User: The target is methylmalonyl-CoA epimerase (methylmalonyl-CoA/ethylmalonyl-CoA epimerase) from Chloroflexota.

Target sequence: MTPPSDAARIAHEHRLGRIHHVALVVRDLEGALGFYRDILGLPVELVQAIPEDRVTIAFLPVDDTKIELVQPTDDMTGVARFLASKGEGFHHICFEVPHLADTLTRLAIDGVELIDSVPRKGAEGPVAFLHPRSCRGVLVELIEAPGGPSWGALGY

Starting minibinder sequence: MKSDEEEFYDLQKKAYDLAKENGYSPLDALFILGYFDDDLEALKEFLEIGDVDKYFEIQEKRR

All structures and binding effects here come from calculation rather than experiment.

What does mutating the binder's tyrosine 9 to leucine, in helix 1, do?

Model: It is predicted to weaken binding greatly. Tyr9 rests against the target's His131, Pro132 and Arg133 and makes a backbone hydrogen bond with His131. The leucine mutant cannot be placed reliably on the target, which suggests that the ring's packing matters.

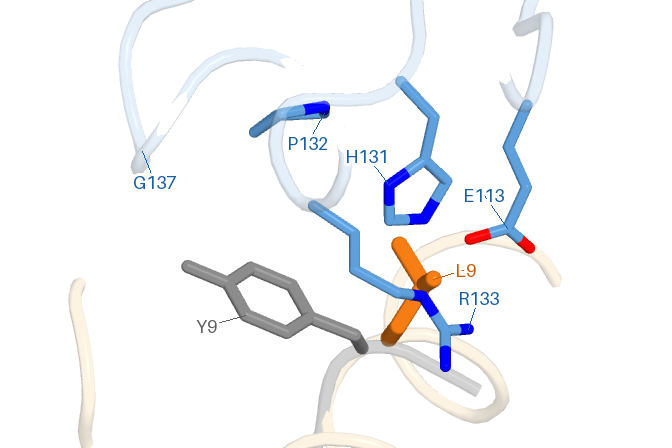
Tyrosine 9 to leucine, overlaid on the template's pose, with the old side chain gray, the new one orange, and target residues including His131, Pro132 and Arg133 blue. Here and below, any dashes link polar atoms that lie close in one sampled model; the text follows the consensus of the predictions, so the two can differ.

User: What about aspartate 37 to asparagine, in a loop, with phenylalanine 56 to proline, in helix 4?

Model: The calculation strongly disfavors the pair. Asp37 forms a salt bridge with target Lys86, and Phe56 leans on target Arg81. The mutant has no dependable binding mode. The lost charge or a proline-distorted helix could be responsible.

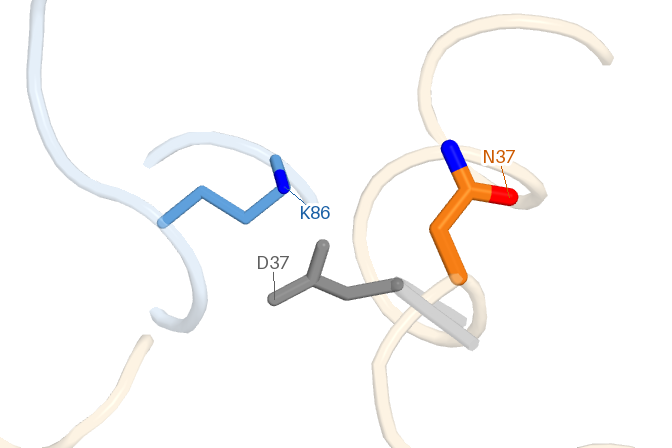
Aspartate 37 to asparagine, overlaid on the template's pose beside target Lys86.

User: And lysine 61 to arginine, in helix 4?

Model: Predicted binding is essentially unchanged, so the template stays. Neither side chain keeps a lasting contact with the target, and both are positive.

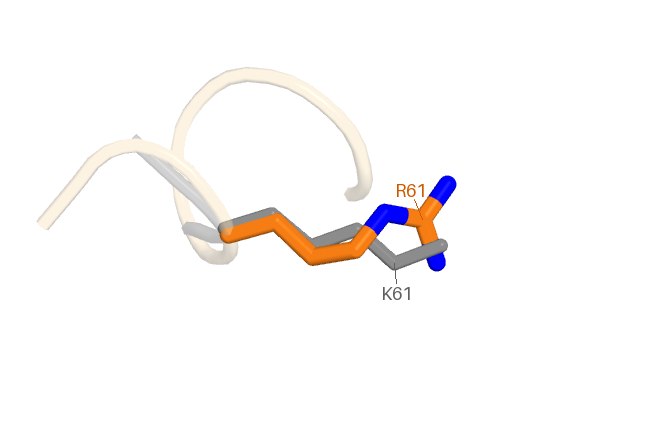
Lysine 61 to arginine, with no target residue near enough to draw.

User: How does phenylalanine 31 to tryptophan, in helix 2, fare?

Model: It is heavily disfavored by the calculation. Phe31 nestles among the target's Val25, Gly78, Val79, Phe82 and His91. With tryptophan no convincing complex emerges, probably because its larger ring overfills this mostly nonpolar pocket.

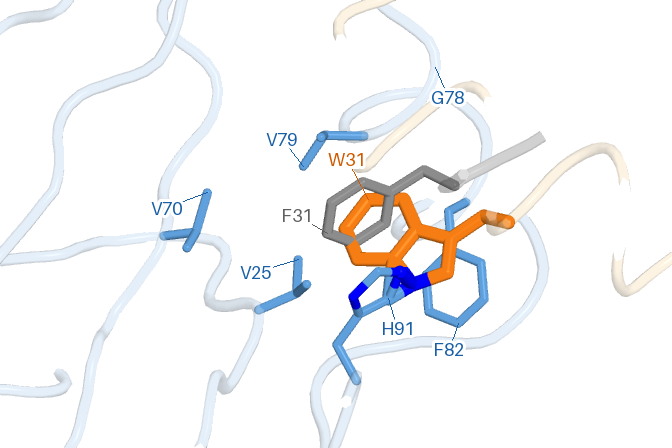
Phenylalanine 31 to tryptophan among target Val25, Val79, Phe82 and His91.

User: What about aspartate 28 to phenylalanine, in the same helix?

Model: Binding is predicted to weaken sharply. Asp28 pairs with target Arg54, touches target Thr77 and Gly78, and hydrogen-bonds to the backbone of Gly78 and Val79. A phenyl ring cannot supply those polar bonds, which may explain why the mutant's placement is uncertain.

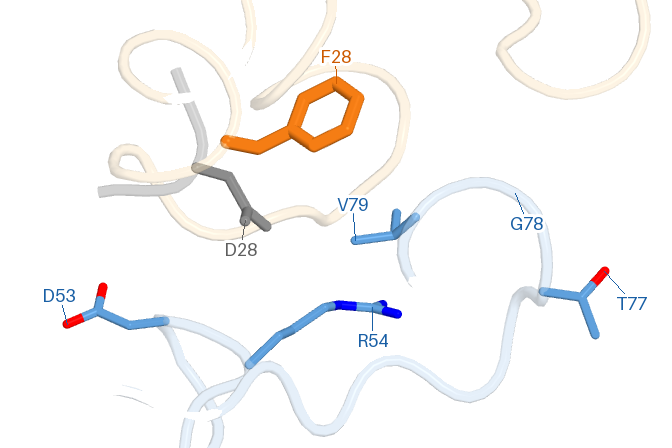
Aspartate 28 to phenylalanine near target Arg54, Gly78 and Val79.

User: And leucine 30 to tryptophan, in helix 2, with valine 52 to glutamate, in a loop?

Model: This mutant is strongly disfavored by the calculation. Leu30 lies against the target's hydrophobic Phe129 and Leu139, while Val52 only grazes target Arg81. No reliable pose remains. Crowding by tryptophan is plausible, but the mutations' effects cannot be separated.

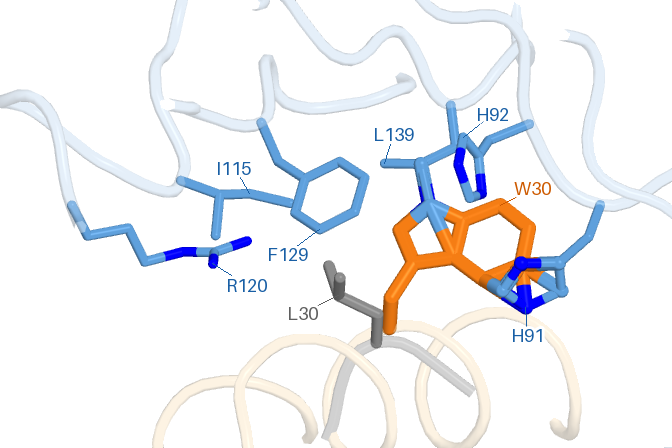
Leucine 30 to tryptophan near target Phe129 and Leu139.

User: What does glutamine 12 to lysine, in helix 1, do?

Model: It is predicted to weaken binding severely. Gln12 merely brushes target His131 and Pro132, yet the mutant finds no trustworthy position. Such light contacts do not explain the loss.

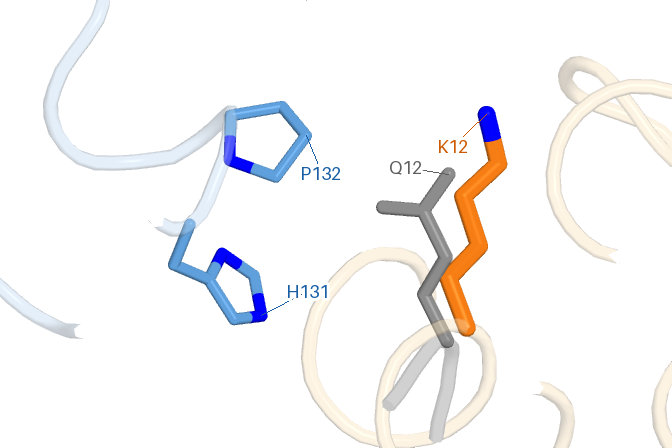
Glutamine 12 to lysine beside target His131 and Pro132.

User: How about aspartate 28 to asparagine?

Model: The calculation favors it, and this mutant becomes the template. Asn28 gives up the salt bridge to target Arg54 but keeps the packing and the hydrogen bonds to the backbone of target Gly78 and Val79. It adds another to the backbone of target Asp53. An amide can donate as well as accept hydrogen bonds, which probably suits this backbone-lined site.

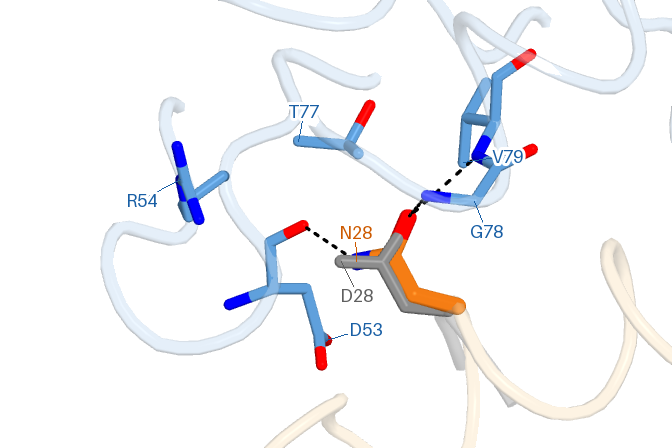
Aspartate 28 to asparagine among target Asp53, Arg54, Gly78 and Val79.

User: On that template, what does tyrosine 9 to aspartate do?

Model: It is predicted to weaken binding. Asp9 keeps the backbone bond with target His131 and forms a salt bridge with target Arg133, but binder Asp10 loses its own bridge to that arginine. Asp9 also loses contact with target Pro132 and sits near the negative target Glu113. Repulsion and reduced packing seem to outweigh a new hydrogen bond from binder Gln12 to His131.

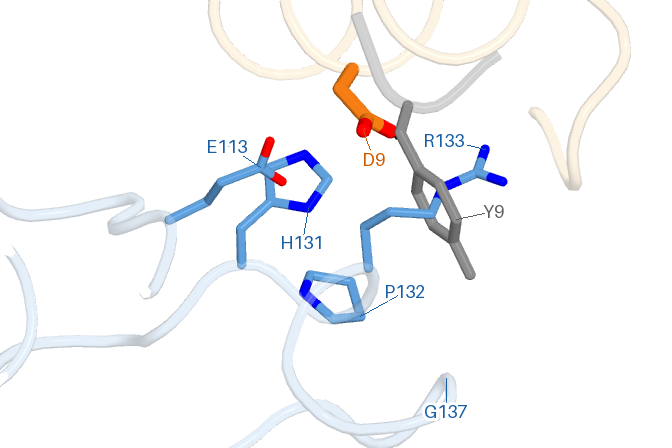
Tyrosine 9 to aspartate near target Glu113, His131, Pro132 and Arg133.

User: What about leucine 33 to methionine, in helix 2, with aspartate 37 to threonine?

Model: Together they are predicted to strengthen binding, and both enter the template. Met33 covers target Ile115 and Pro132 as leucine does. Thr37 replaces the salt bridge to target Lys86 with a backbone hydrogen bond. Meanwhile, binder Tyr24 loses its packing on target Gly78 and its bond to Arg81, and binder Asn28 leaves target Thr77. The contacts offer no clear reason for the gain, and neither mutation can be credited alone.

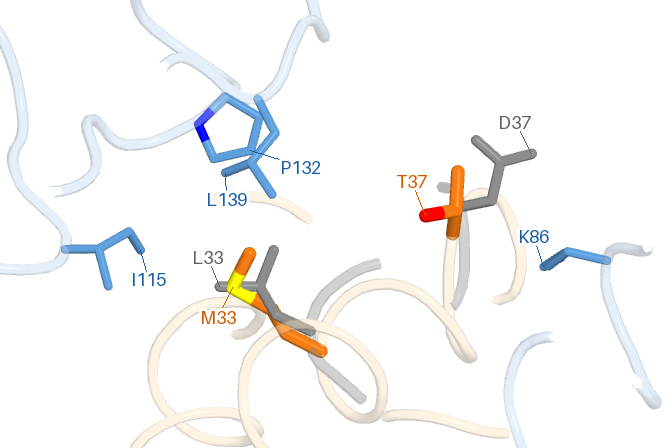
Leucine 33 to methionine and aspartate 37 to threonine, with target Lys86, Ile115 and Pro132.

User: And phenylalanine 31 to asparagine?

Model: Much weaker binding is predicted. Asn31 still touches most of the pocket and hydrogen-bonds to target His91, but no longer reaches target Val25. Small gains nearby accompany the loss of binder Thr37's bond to target Lys86. A short polar group likely underfills the pocket and is costly to remove from water.

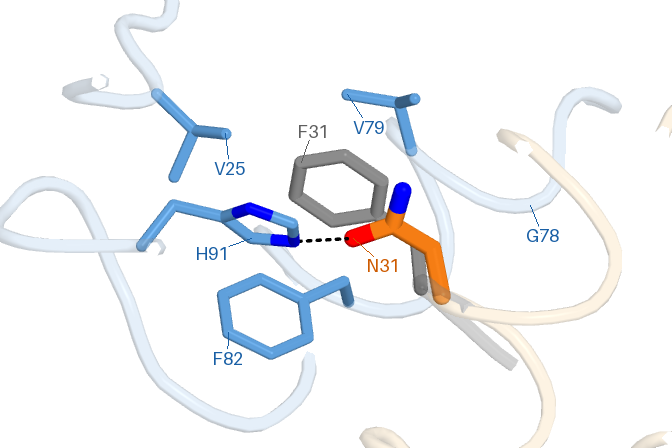
Phenylalanine 31 to asparagine among target Val25, Phe82 and His91.

User: What about phenylalanine 31 to isoleucine?

Model: The calculation strongly disfavors this too. No well-defined complex forms, so hydrophobicity alone appears insufficient. Alongside tryptophan and asparagine, this suggests that the pocket prefers a flat ring of phenylalanine's size.

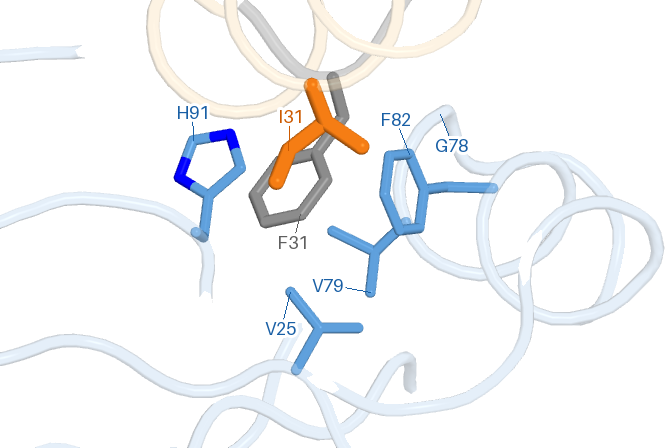
Phenylalanine 31 to isoleucine among target Val25, Val79, Phe82 and His91.

User: How does glutamine 12 to histidine fare with methionine 33 to valine?

Model: The pair is predicted to weaken binding greatly. Met33 lies on target Ile115 and Pro132, and Gln12 skims target His131 and Pro132, but the mutant's pose is unresolved. Valine is shorter and less suited to helices, though histidine could equally be responsible, given the lysine result at position 12.

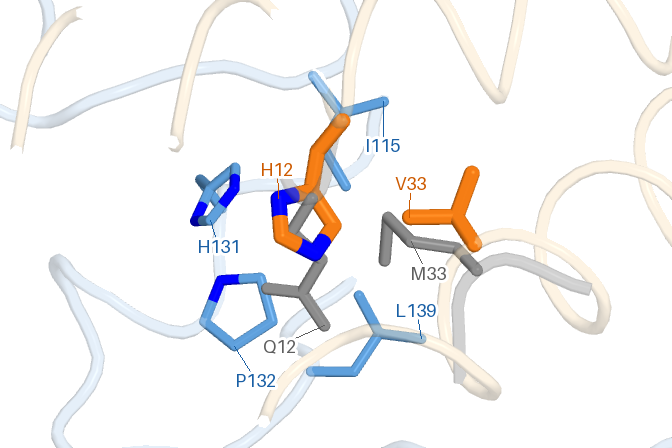
Glutamine 12 to histidine and methionine 33 to valine, near target Ile115, His131 and Pro132.

User: And tyrosine 9 to phenylalanine, with leucine 27 to asparagine in helix 2?

Model: This combination is disfavored by the calculation. Phe9 preserves tyrosine's contacts. Asn27 stays against target Asp53 and hydrogen-bonds to it and target Arg120, but loses leucine's contact with target Val55. Among other shifts, binder Leu30 slips off target Leu139. Reduced nonpolar packing around position 27 is a plausible cause, though neither mutation is tested alone.

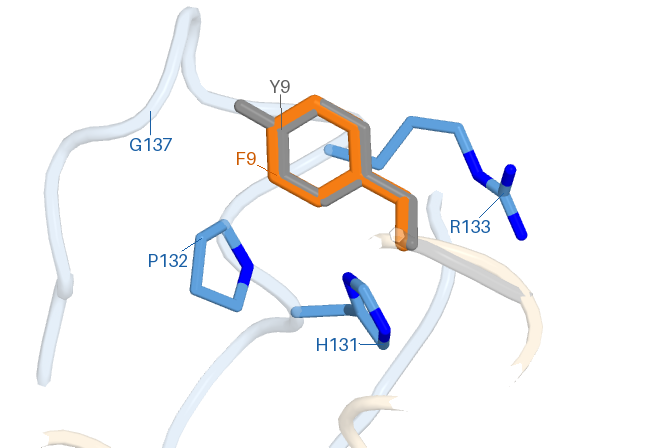
Tyrosine 9 to phenylalanine beside target His131, Pro132 and Arg133.

User: What does tyrosine 24 to threonine, in the loop before helix 2, do?

Model: Predicted binding weakens sharply. In the template, Tyr24 has only glancing contact with target Met76, Thr77 and Gly78, and Thr24 has none that persists. That hardly explains the result; perhaps the ring supports the binder's own loop.

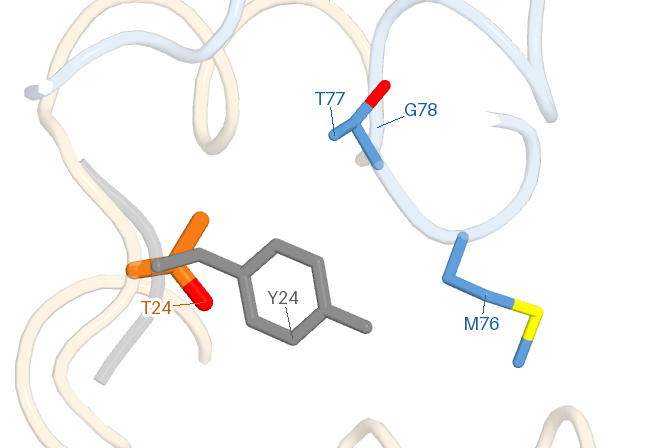
Tyrosine 24 to threonine near target Met76, Thr77 and Gly78.

User: How about glycine 34 to methionine, in helix 2?

Model: It is favored by the calculation and joins the template. Gly34 scarcely reaches target Phe82 and Lys86, whereas Met34 settles against target Phe82, His91 and Leu139. Binder Gln12, Asn28 and Tyr35 also gain packing on target Pro132, Thr77 and Phe82, respectively. The flexible nonpolar chain probably fills vacant space, and replacing glycine may steady the helix.

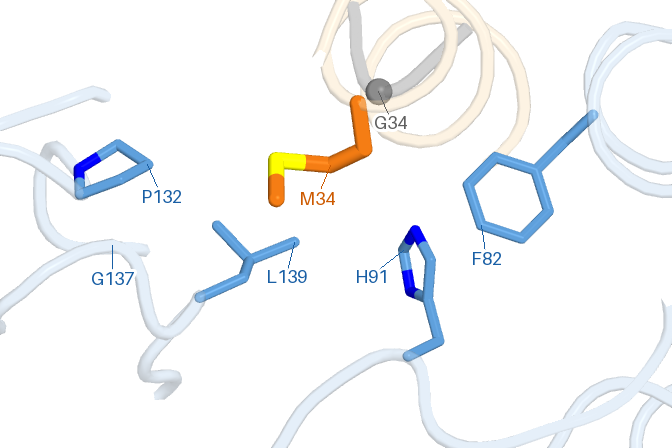
Glycine 34 to methionine among target Phe82, His91 and Leu139.

User: And asparagine 28 to arginine?

Model: The calculation disfavors it by a wide margin. Arg28 loses asparagine's hydrogen bonds to the target backbone and lies against target Asp53 and Arg54, bringing two positive charges together. The binder's own Asp53 also loses its salt bridge to target Arg81. A new bridge from binder Glu6 to target Arg133 apparently cannot compensate.

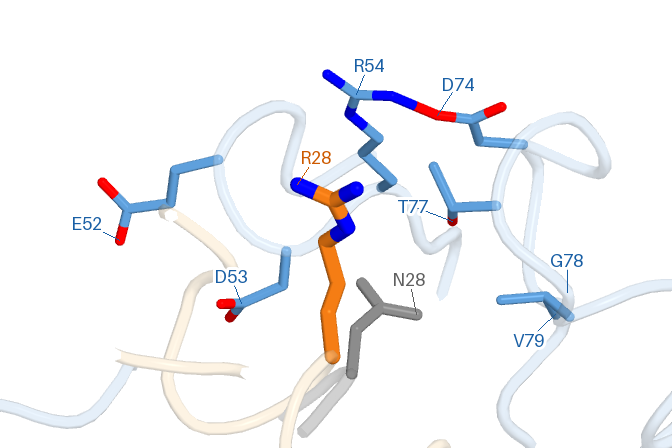
Asparagine 28 to arginine near target Asp53, Arg54, Gly78 and Val79.

User: What about aspartate 10 to asparagine, in helix 1, with leucine 30 to isoleucine?

Model: They are predicted to weaken binding. Asn10 reduces the salt bridge with target Arg133 to a hydrogen bond, and Ile30 keeps target Phe129 but loses Leu139. Binder Tyr35 also leaves target Phe82, although binder Tyr16 gains a hydrogen bond to target Asp116. The missing charge, the altered branching or both could be responsible.

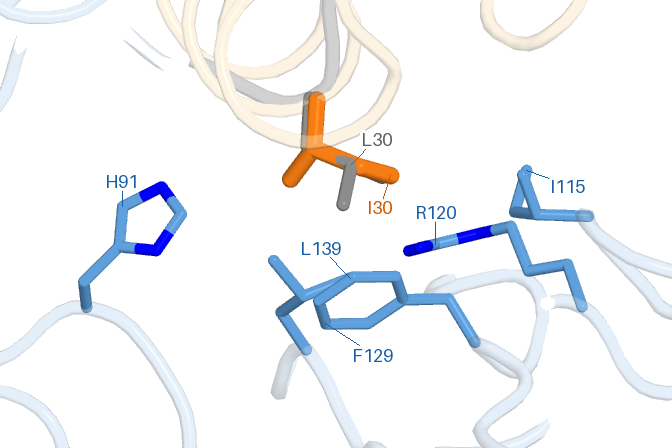
Leucine 30 to isoleucine near target Phe129 and Leu139.

User: And methionine 34 to tryptophan?

Model: This is strongly disfavored by the calculation. Trp34 retains target Phe82 and Leu139 and reaches target Pro132, Gly137 and Val138, but loses His91, while binder Leu30 loses Leu139. The bulky ring seems to spread across the surface at its neighbor's expense.

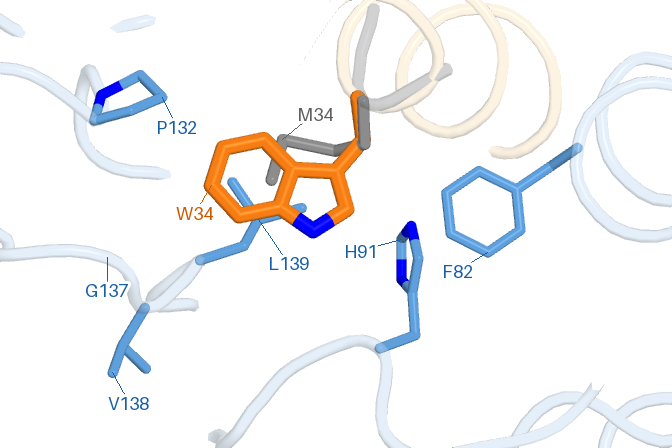
Methionine 34 to tryptophan among target Phe82, His91, Pro132 and Leu139.

User: Which design is best overall?

Model: It is the template carrying aspartate 28 to asparagine, leucine 33 to methionine, glycine 34 to methionine and aspartate 37 to threonine. It is predicted to bind far more strongly than the starting design, with a confidently modelled interface.

Final sequence: MKSDEEEFYDLQKKAYDLAKENGYSPLNALFIMMYFTDDLEALKEFLEIGDVDKYFEIQEKRR

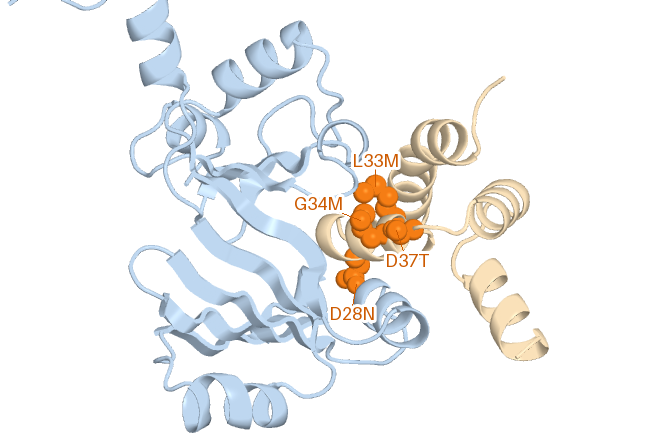
The whole final complex, with the target pale blue, the binder pale orange and the mutated side chains as orange spheres.

User: What does this target want from a binder?

Model: The predictions favor a closely fitted nonpolar face on helix 2. Binder Phe31 fills the pocket around target Val25, Val79 and Phe82, with flexible Met34 alongside. Binder Leu27, Leu30 and Met33 extend that face, although their evidence comes from paired mutations. At position 28, a small neutral amide that bonds to the target backbone does best.

Around this core, the favored design keeps an aromatic ring at position 9, salt bridges from binder Asp10 and Asp53 to target Arg133 and Arg81, and a backbone bond from Thr37 to target Lys86. Binder Gln12 and Tyr24 appear worth preserving despite their light contacts.

The predictions argue against tryptophan in the central face, smaller replacements for Phe31, bulky residues at 28, and like charges beside target Arg54 or Glu113.